Interviewer: An arginine stands out on a loop of the target, a DUF4279 domain-containing protein from Bacteroidota, and an antibody Fv sits against it.

The target: MKYQNLYIDFEPSWETYNKVTEIIGRIPQKHEKSEFDETNEPSTWWLQLLEDEENDIYVDFINVFMDLLEPKFDKLKNIGIEKENILIWLVYEYEQQCALGFNPKELERLGKNGIALNIDCHERRK

The starting Fv: VH: EVQLQQSGPELVKPGASVKISCKASGYTFVLLLKNWVKQSHGKSLEWIGDILTDDGIASYNQKFKARATLTVDKSSSTAYMELRSLTSEDSAVYYCVKIIFKSEEYELEAVWGTGTTVTVSS VL: DIVMTQSPASLAVSLGQRATISCRASKSLSYFSYIYLHWYQQKPGQPPKLLIYLVSNRASGVPVRFSGSGSGTDFTLNIHPVEEEDVATYYCQHDSSDSWTFGSGTKLEIK

Backbone model:
């Protein structure tokens, strides 16, 4: 089972959250409260690619997220969002083996734009 | 409350152009995506394109890309849609639409313009 | 390009009964964990009005008798109980990252 998340992190602010929504042009995943955070203001805006019970999530997630981000970097920067605040995650819960491959052009696209790919590959528990 | 007021009905000849306005009121917009939609008589809705108010960058449905031009005037909060080389198939009601996401309530609103009837007659 | 097919094209329902309207996408809409499929109501002589967003969420002021469901390619709008004010055409709509696609519409009439 694979999950792909885009996170955009910022100082807690509904104003910044709303501006990111307008710039990206997508309704984000619902803001989740932390049991350790006493503020009501979000510090993260995020999207998730659909969890596929068939394990057929295509590795094209890099292009999906970069298509959303690439035309928007300057606008994001104008509201204080630097590329270091933008995180792409692949979470792979494997049953037998964790085998991953990436298209060289996708990796080049990330590198040219200064966007990191983060991977959490762990064995599924019973 | 947000309202979108469109320009009035247009009666035009084949081959002509029409330019429709859509003015927002109700509160200040900073970054506003405005969509344009066509509805032919008793038929479904077709998306024409959208435009960001901030930078004036537009995207188009391929069916309309050669004949449609979307523009904005930031100072008046007014968006425009121009459609060129009109035929009888362009006779329709045209809408501007703004989607508003209320993130604290996690609620979506859609504000539709008043509609502009375009009639192309020989 | 995604094609949205609605059925039926029209239906007549007695007051107080259930109306069921289907929307089928030519490709799965389950791309993000949220499905960007919405329902609009259009009464004669009026612009469309948002009814349901993200498959199943009622827009503000929409009565609980309207409900939406579905996943993948198959989505449903239910109206129960049907009231006289529900005479309208109903459209499904998908909002992709770069375009909008509407269904063909379903006219609801009272028997």
């Amino acid at each position: 089972m694979k999950y792909q998340n885009l996170y955009i992190d910022f100082e807690p602010s509904w104003e910044t959250y709303n501006k990111v929504t307008e710039i990206i042009g997508r309704i984000p995943q619902k803001h989740e409260k932390s049991e350790f955070d006493e503020t009501n203001e979000p510090s993260t805006w995020w999207l998730q690619l659909l969890e596929d019970e068939e394990n057929d999530i295509y590795v094209d997630f890099i292009n999906v997220f970069m298509d959303l981000l690439e035309p928007k970097f300057d606008k994001l920067k104008n509201i204080g969002i630097e590329k270091e605040n933008i995180l792409i995650w692949l979470v792979y819960e494997y049953e037998q083996q964790c085998a991953l491959g990436f298209n060289p052009k996708e990796l080049e696209r990330l590198g040219k734009n200064g966007i990191a790919l983060n991977i959490d590959c762990h064995e599924r528990r019973k | 409350e947000v309202q979108l007021q469109q320009s009035g009905p247009e009666l035009v000849k084949p081959g002509a152009s029409v330019k429709i306005s859509c003015k927002a009121s109700g509160y200040t917009f900073v970054l506003l995506l405005k969509n344009w939609v066509k509805q032919s008589h008793g038929k479904s809705l077709e998306w024409i394109g959208d435009i960001l108010t901030d930078d004036g960058i537009a995207s188009y449905n391929q069916k309309f890309k050669a004949r449609a031009t979307l523009t904005v005037d930031k100072s008046s909060s007014t968006a425009y849609m121009e459609l060129r080389s009109l035929t009888s198939e362009d006779s329709a009601v045209y809408y501007c639409v703004k989607i508003i996401f209320k993130s604290e309530e996690y609620e979506l609103e859609a504000v539709w313009g008043t509609g502009t009837t375009v009639t192309v007659s020989s | 390009d995604i094609v949205m097919t609605q059925s039926p094209a029209s239906l007549a329902v007695s007051l107080g009964q259930r109306a069921t309207i289907s929307c089928r996408a030519s490709k799965s809409l389950s791309y993000f964990s949220y499905i960007y499929l919405h329902w609009y109501q259009q009464k004669p002589g009026q612009p469309p009005k948002l009814l349901i967003y993200l498959v199943s969420n009622r827009a503000s002021g929409v009565p609980v008798r309207f409900s939406g469901s579905g996943s993948g390619t198959d989505f449903t709008l239910n109206i129960h109980p049907v009231e006289e004010e529900d005479v309208a055409t109903y459209y499904c709509q998908h909002d992709s990252s770069d375009s909008w696609t509407f269904g063909s519409g379903t006219k609801l009439e009272i028997k």

How do they meet?

Designer: The structures and binding outcomes here all come from computation, with nothing measured. Numbering is sequential along each chain; HC and LC mark the antibody's heavy and light chains, and unmarked residues are the target's. That arginine, Arg26, meets LC Phe32, Tyr36 and Asp95. CDR-H3 lies across Thr21, Ile27 and Pro28, and HC Asp55 pairs with Lys75.

Interviewer: The first round brings HC I57L, HC S103I and LC S33E. What happens?

Designer: The design ranks higher and becomes the running best. In CDR-H3, HC Ile103 trades serine's hydrogen bond to Asn18 for nonpolar contact with Tyr17, Thr21 and Pro28. HC Leu57 in CDR-H2 newly reaches Asp74, Lys75 and Asn78, while LC Glu33 gives up a backbone bond to Gln48. The pose shifts, with HC Asp50 replacing HC Asp55 as Lys75's partner, so no single replacement can take the credit.

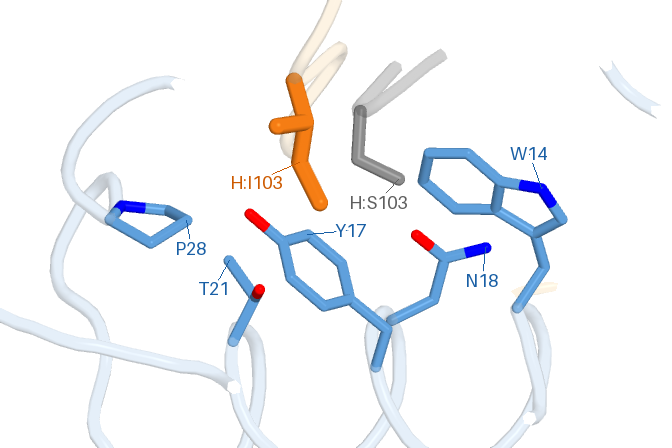
HC S103I near Tyr17, Asn18, Thr21 and Pro28, with the old side chain gray, the new one orange and target residues blue. In every panel, a dashed line is a polar contact in that particular model; the text goes by what most predictions agree on, which may be fewer bonds.

Interviewer: What about HC L31R, L32W and F101T?

Designer: They are expected to reduce affinity. In CDR-H1, HC Arg31 only grazes Glu22, as leucine does, and HC Trp32 loses leucine's packing against Lys19 and Glu22. HC Thr101 may be too short to cover Thr21 and Gly25 as phenylalanine does.

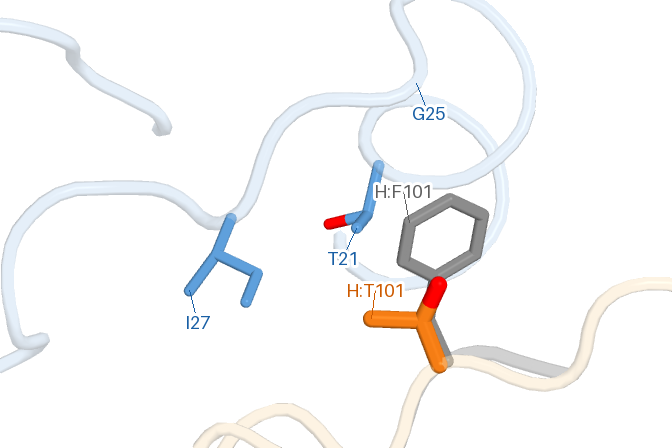
HC F101T beside Thr21, Gly25 and Ile27.

Interviewer: And HC V30T with L32F?

Designer: This pair is more likely to bind, by the model, and both carry forward. HC Phe32 keeps Lys19 and Glu22 and extends to Ile23 and Ile79, hydrophobic partners suited to a ring. HC Thr30 has no lasting target contact, though an indirect contribution remains possible.

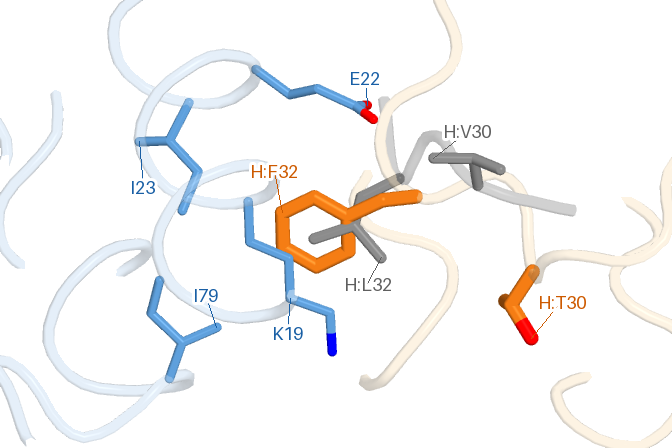
HC L32F and V30T with Lys19, Glu22, Ile23 and Ile79.

Interviewer: In CDR-L1, how do LC Y31E and F32L fare?

Designer: The ranking hardly moves, so the running best stays. LC Glu31 loses tyrosine's backbone bond to Leu50. LC Leu32 touches Arg26 and Leu49, whereas phenylalanine spans Leu47, Leu49, Val64, Phe65 and Leu68. The contacts don't explain why these losses cost nothing.

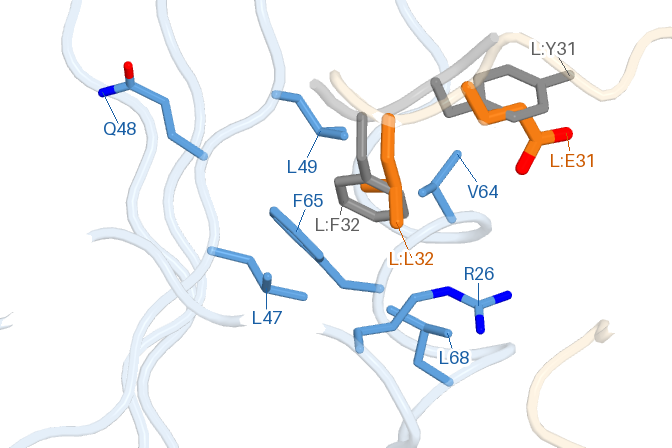
LC F32L and Y31E near Arg26, Leu47, Leu49, Val64, Phe65 and Leu68.

Interviewer: Suppose LC Y31E comes with HC L33T and F101Y.

Designer: Predicted affinity is about unchanged. LC Glu31 now forms a salt bridge with Arg26, perhaps offsetting its lost contacts with Leu50 and Val64. HC Thr33 adds a hydrogen bond to Glu22, and HC Tyr101 covers Thr21, Glu22 and Gly25 just as phenylalanine does.

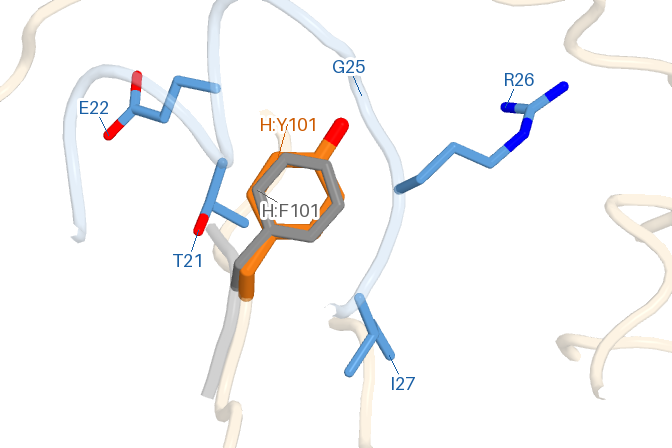
HC F101Y against Thr21, Glu22 and Gly25.

Interviewer: And HC F101Y with LC S30E?

Designer: It ranks level with the running best. The ring at HC 101 keeps its partners, so the added hydroxyl seems immaterial. LC Glu30 merely brushes Leu50, which offers a charge little, and HC Asp55 loses its packing on Asn78.

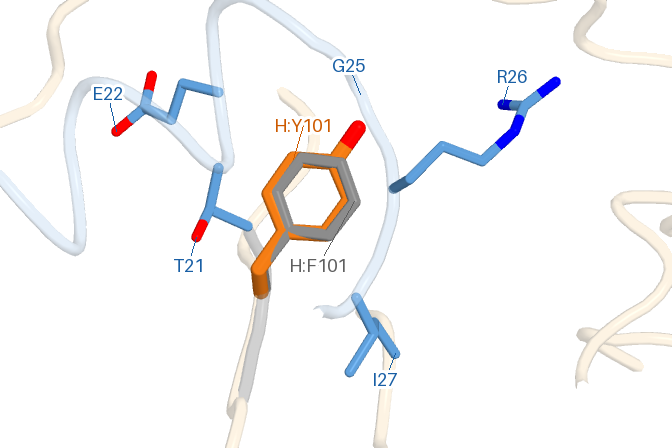
HC F101Y near Thr21, Glu22, Gly25 and Arg26.

Interviewer: What comes of HC Y106M and LC S96R?

Designer: The design is about as likely to bind, by the model. HC Met106 in CDR-H3 rests on Ile27 as tyrosine does, suggesting that no ring is needed there. LC Arg96 in CDR-L3, like serine, scarcely reaches Arg26.

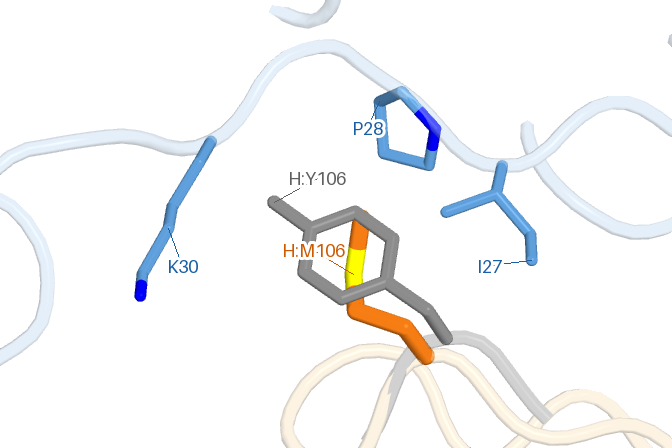
HC Y106M beside Ile27, Pro28 and Lys30.

Interviewer: How about LC F32L with L54Q?

Designer: That ranks lower. LC Leu32 keeps Leu49, Val64 and Phe65 but lets go of Leu47 and Leu68. In CDR-L2, LC Gln54 presses a polar group against hydrophobic Ile27, and elsewhere HC Phe32 loses Ile79. Since LC F32L also appears in a neutral round, the glutamine or the combination may be responsible.

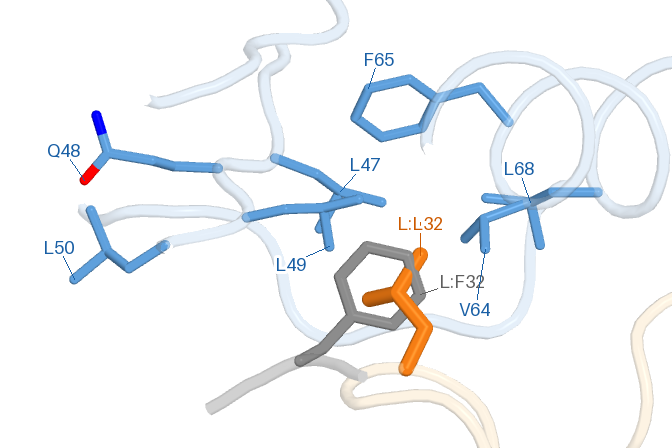
LC F32L among Leu47, Leu49, Val64, Phe65 and Leu68.

Interviewer: Take HC I103Y, LC Y34L and LC S97G.

Designer: Expected affinity falls sharply. HC Tyr103 leaves Thr21 and Pro28 for Trp14 and Asn18, possibly because it is too bulky for isoleucine's place. LC Leu34 moves from Ile27 to Gln29. LC Gly97 has no hydroxyl to keep serine's bond to the Ile24 backbone. Any of these could contribute.

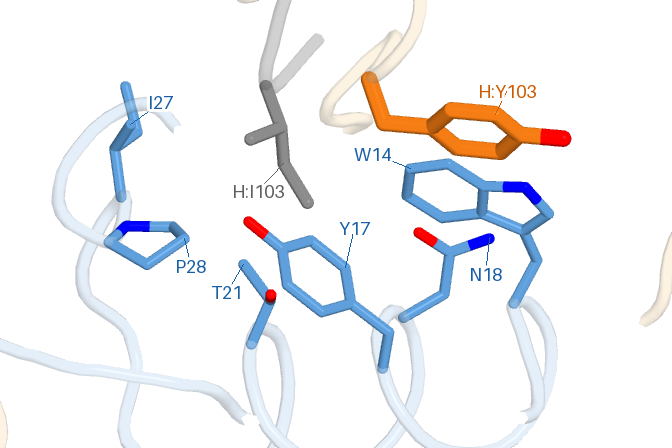
HC I103Y with Trp14, Tyr17, Asn18, Thr21 and Pro28.

Interviewer: What do HC F32Y, L33K and S59Y do?

Designer: They make the design far less likely to bind, by the model. HC Tyr32 loses Lys19, Ile23 and Ile79, perhaps because its hydroxyl suits that greasy spot poorly. HC Lys33 adds a bond to the Glu22 backbone, but HC Lys98 loses its salt bridge to that glutamate. HC Tyr59 in CDR-H2 swaps a hydrogen bond to Lys75 for packing on Pro71 and Lys75.

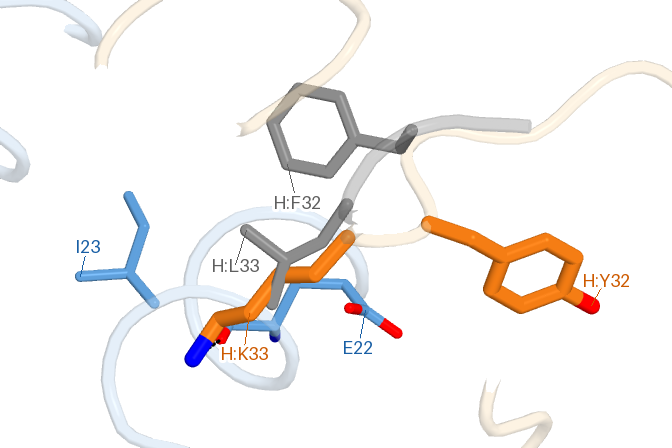
HC F32Y and L33K near Glu22 and Ile23, with the old binder laid onto the new pose.

Interviewer: And LC Y34T with Y36L?

Designer: The pair ranks much lower. LC Leu36 still lies against Arg26 but cannot make tyrosine's hydrogen bond to the Ile27 backbone. LC Thr34 keeps Ile27 and gains a backbone bond to Arg26, while HC Phe101 slips off Thr21 and Glu22. These CDR-L1 tyrosines may help position the loop for both chains.

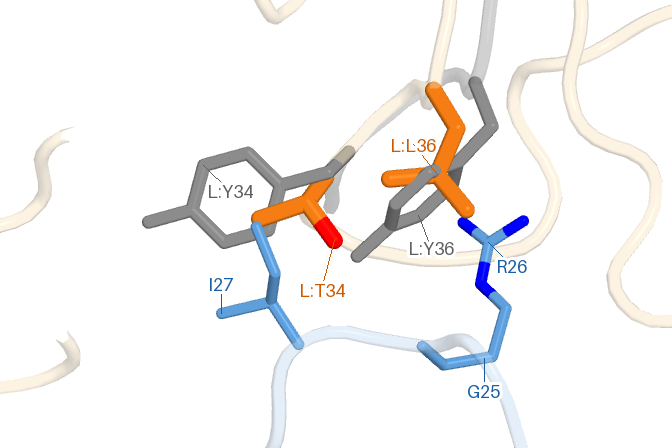
LC Y36L and Y34T along Gly25, Arg26 and Ile27.

Interviewer: What of HC F32L with F101Y?

Designer: No real change in affinity is expected. HC Leu32 holds Lys19, Glu22 and Ile23, missing only Ile79, and HC Tyr101 again matches phenylalanine. Leucine therefore seems adequate here, which cautions against crediting the earlier gain to HC Phe32 alone.

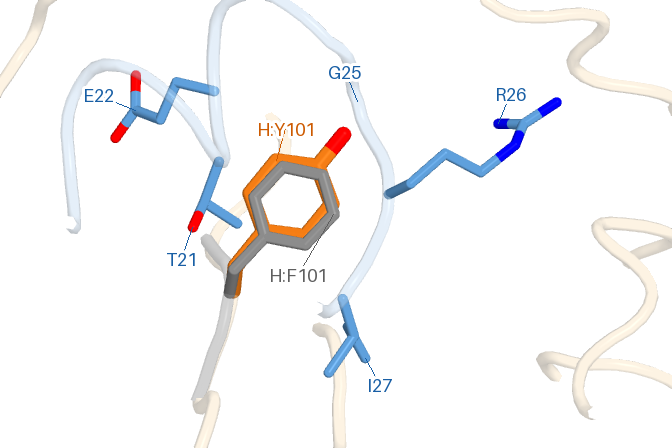
HC F101Y over Thr21, Glu22 and Gly25.

Interviewer: How does HC Y106V do with LC F32L?

Designer: It is expected to enhance affinity, and becomes the running best. HC Val106 withdraws almost entirely from Ile27. LC Leu32 keeps Leu47 and Leu49, trading Val64, Phe65 and Leu68 for Arg26, and the LC Ser96 backbone gains a bond to Arg26. Smaller side chains may let the loop settle, but LC F32L has now accompanied neutral, worse and better outcomes, so its value seems to depend on context.

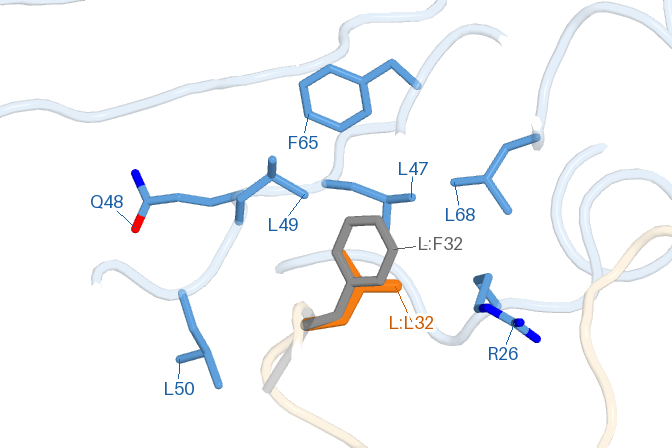
LC F32L near Arg26, Leu47, Leu49, Phe65 and Leu68.

Interviewer: And HC S59T with LC D98S?

Designer: The ranking holds steady. HC Thr59 preserves the hydroxyl and its bond to Lys75. LC Ser98 in CDR-L3 sits against Pro71 as aspartate does, so the charge appears dispensable.

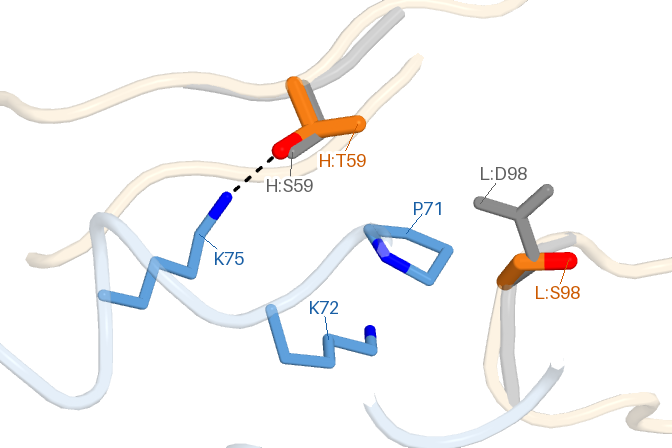
LC D98S and HC S59T by Pro71, Lys72 and Lys75.

Interviewer: What follows from HC L57W, LC L32T and LC Y34D?

Designer: Binding becomes less likely, by the model. HC Trp57 reaches only leucine's partners, Asp74 and Lys75. The smaller, more polar LC Thr32 keeps just Leu49, and LC Asp34 barely meets Ile27, a poor partner for a charge. The LC Ser96 bond to Arg26 also disappears.

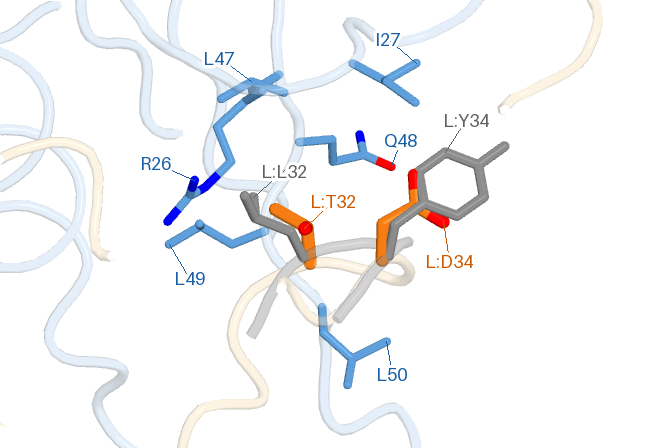
LC L32T and Y34D near Arg26, Ile27, Leu47 and Leu49.

Interviewer: Which design comes out best overall?

Designer: The one carrying HC V30T, L32F, I57L, S103I and Y106V with LC F32L and S33E. It ranks far higher than the start, and its predicted interface is confident.

Its sequence: VH: EVQLQQSGPELVKPGASVKISCKASGYTFTLFLKNWVKQSHGKSLEWIGDILTDDGLASYNQKFKARATLTVDKSSSTAYMELRSLTSEDSAVYYCVKIIFKIEEVELEAVWGTGTTVTVSS VL: DIVMTQSPASLAVSLGQRATISCRASKSLSYLEYIYLHWYQQKPGQPPKLLIYLVSNRASGVPVRFSGSGSGTDFTLNIHPVEEEDVATYYCQHDSSDSWTFGSGTKLEIK

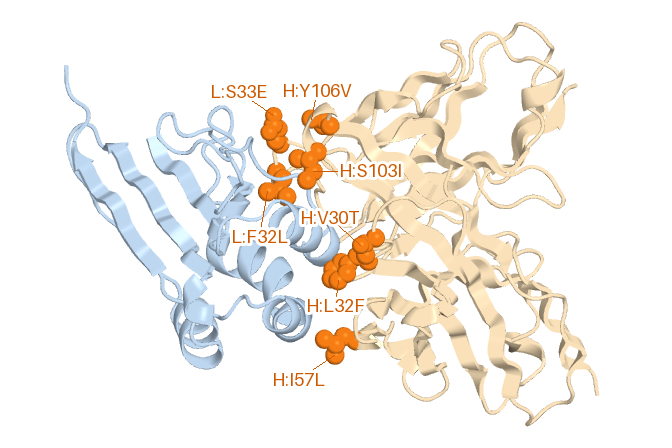
The whole final complex, with the target pale blue, the binder pale orange and side chains that differ from the start as orange spheres.

Interviewer: So what does this target want from a binder?

Designer: The predictions favor nonpolar side chains of fitting size along the helix from Tyr17 to Ile23: phenylalanine or leucine at HC 32, phenylalanine or tyrosine at HC 101, and isoleucine at HC 103. Around Arg26 and Ile27 they favor tyrosines at LC 34 and 36, hydrogen bonds from LC 95 to 97, and leucine or phenylalanine at LC 32 against Leu47 and Leu49. HC 106 can be small.

Charged partners complete the modelled interface: HC Asp54 for Lys19, HC Lys98 for Glu22, LC Asp95 for Arg26, and HC Asp50 for Lys75, which also takes a small hydroxyl side chain at HC 59 and lies against HC Leu57.

Because the replacements come in groups, the warnings are inferences. The predictions lean against tryptophan or tyrosine at HC 32, tyrosine at HC 103, threonine at HC 101 or LC 32, and giving up either tyrosine at LC 34 and 36.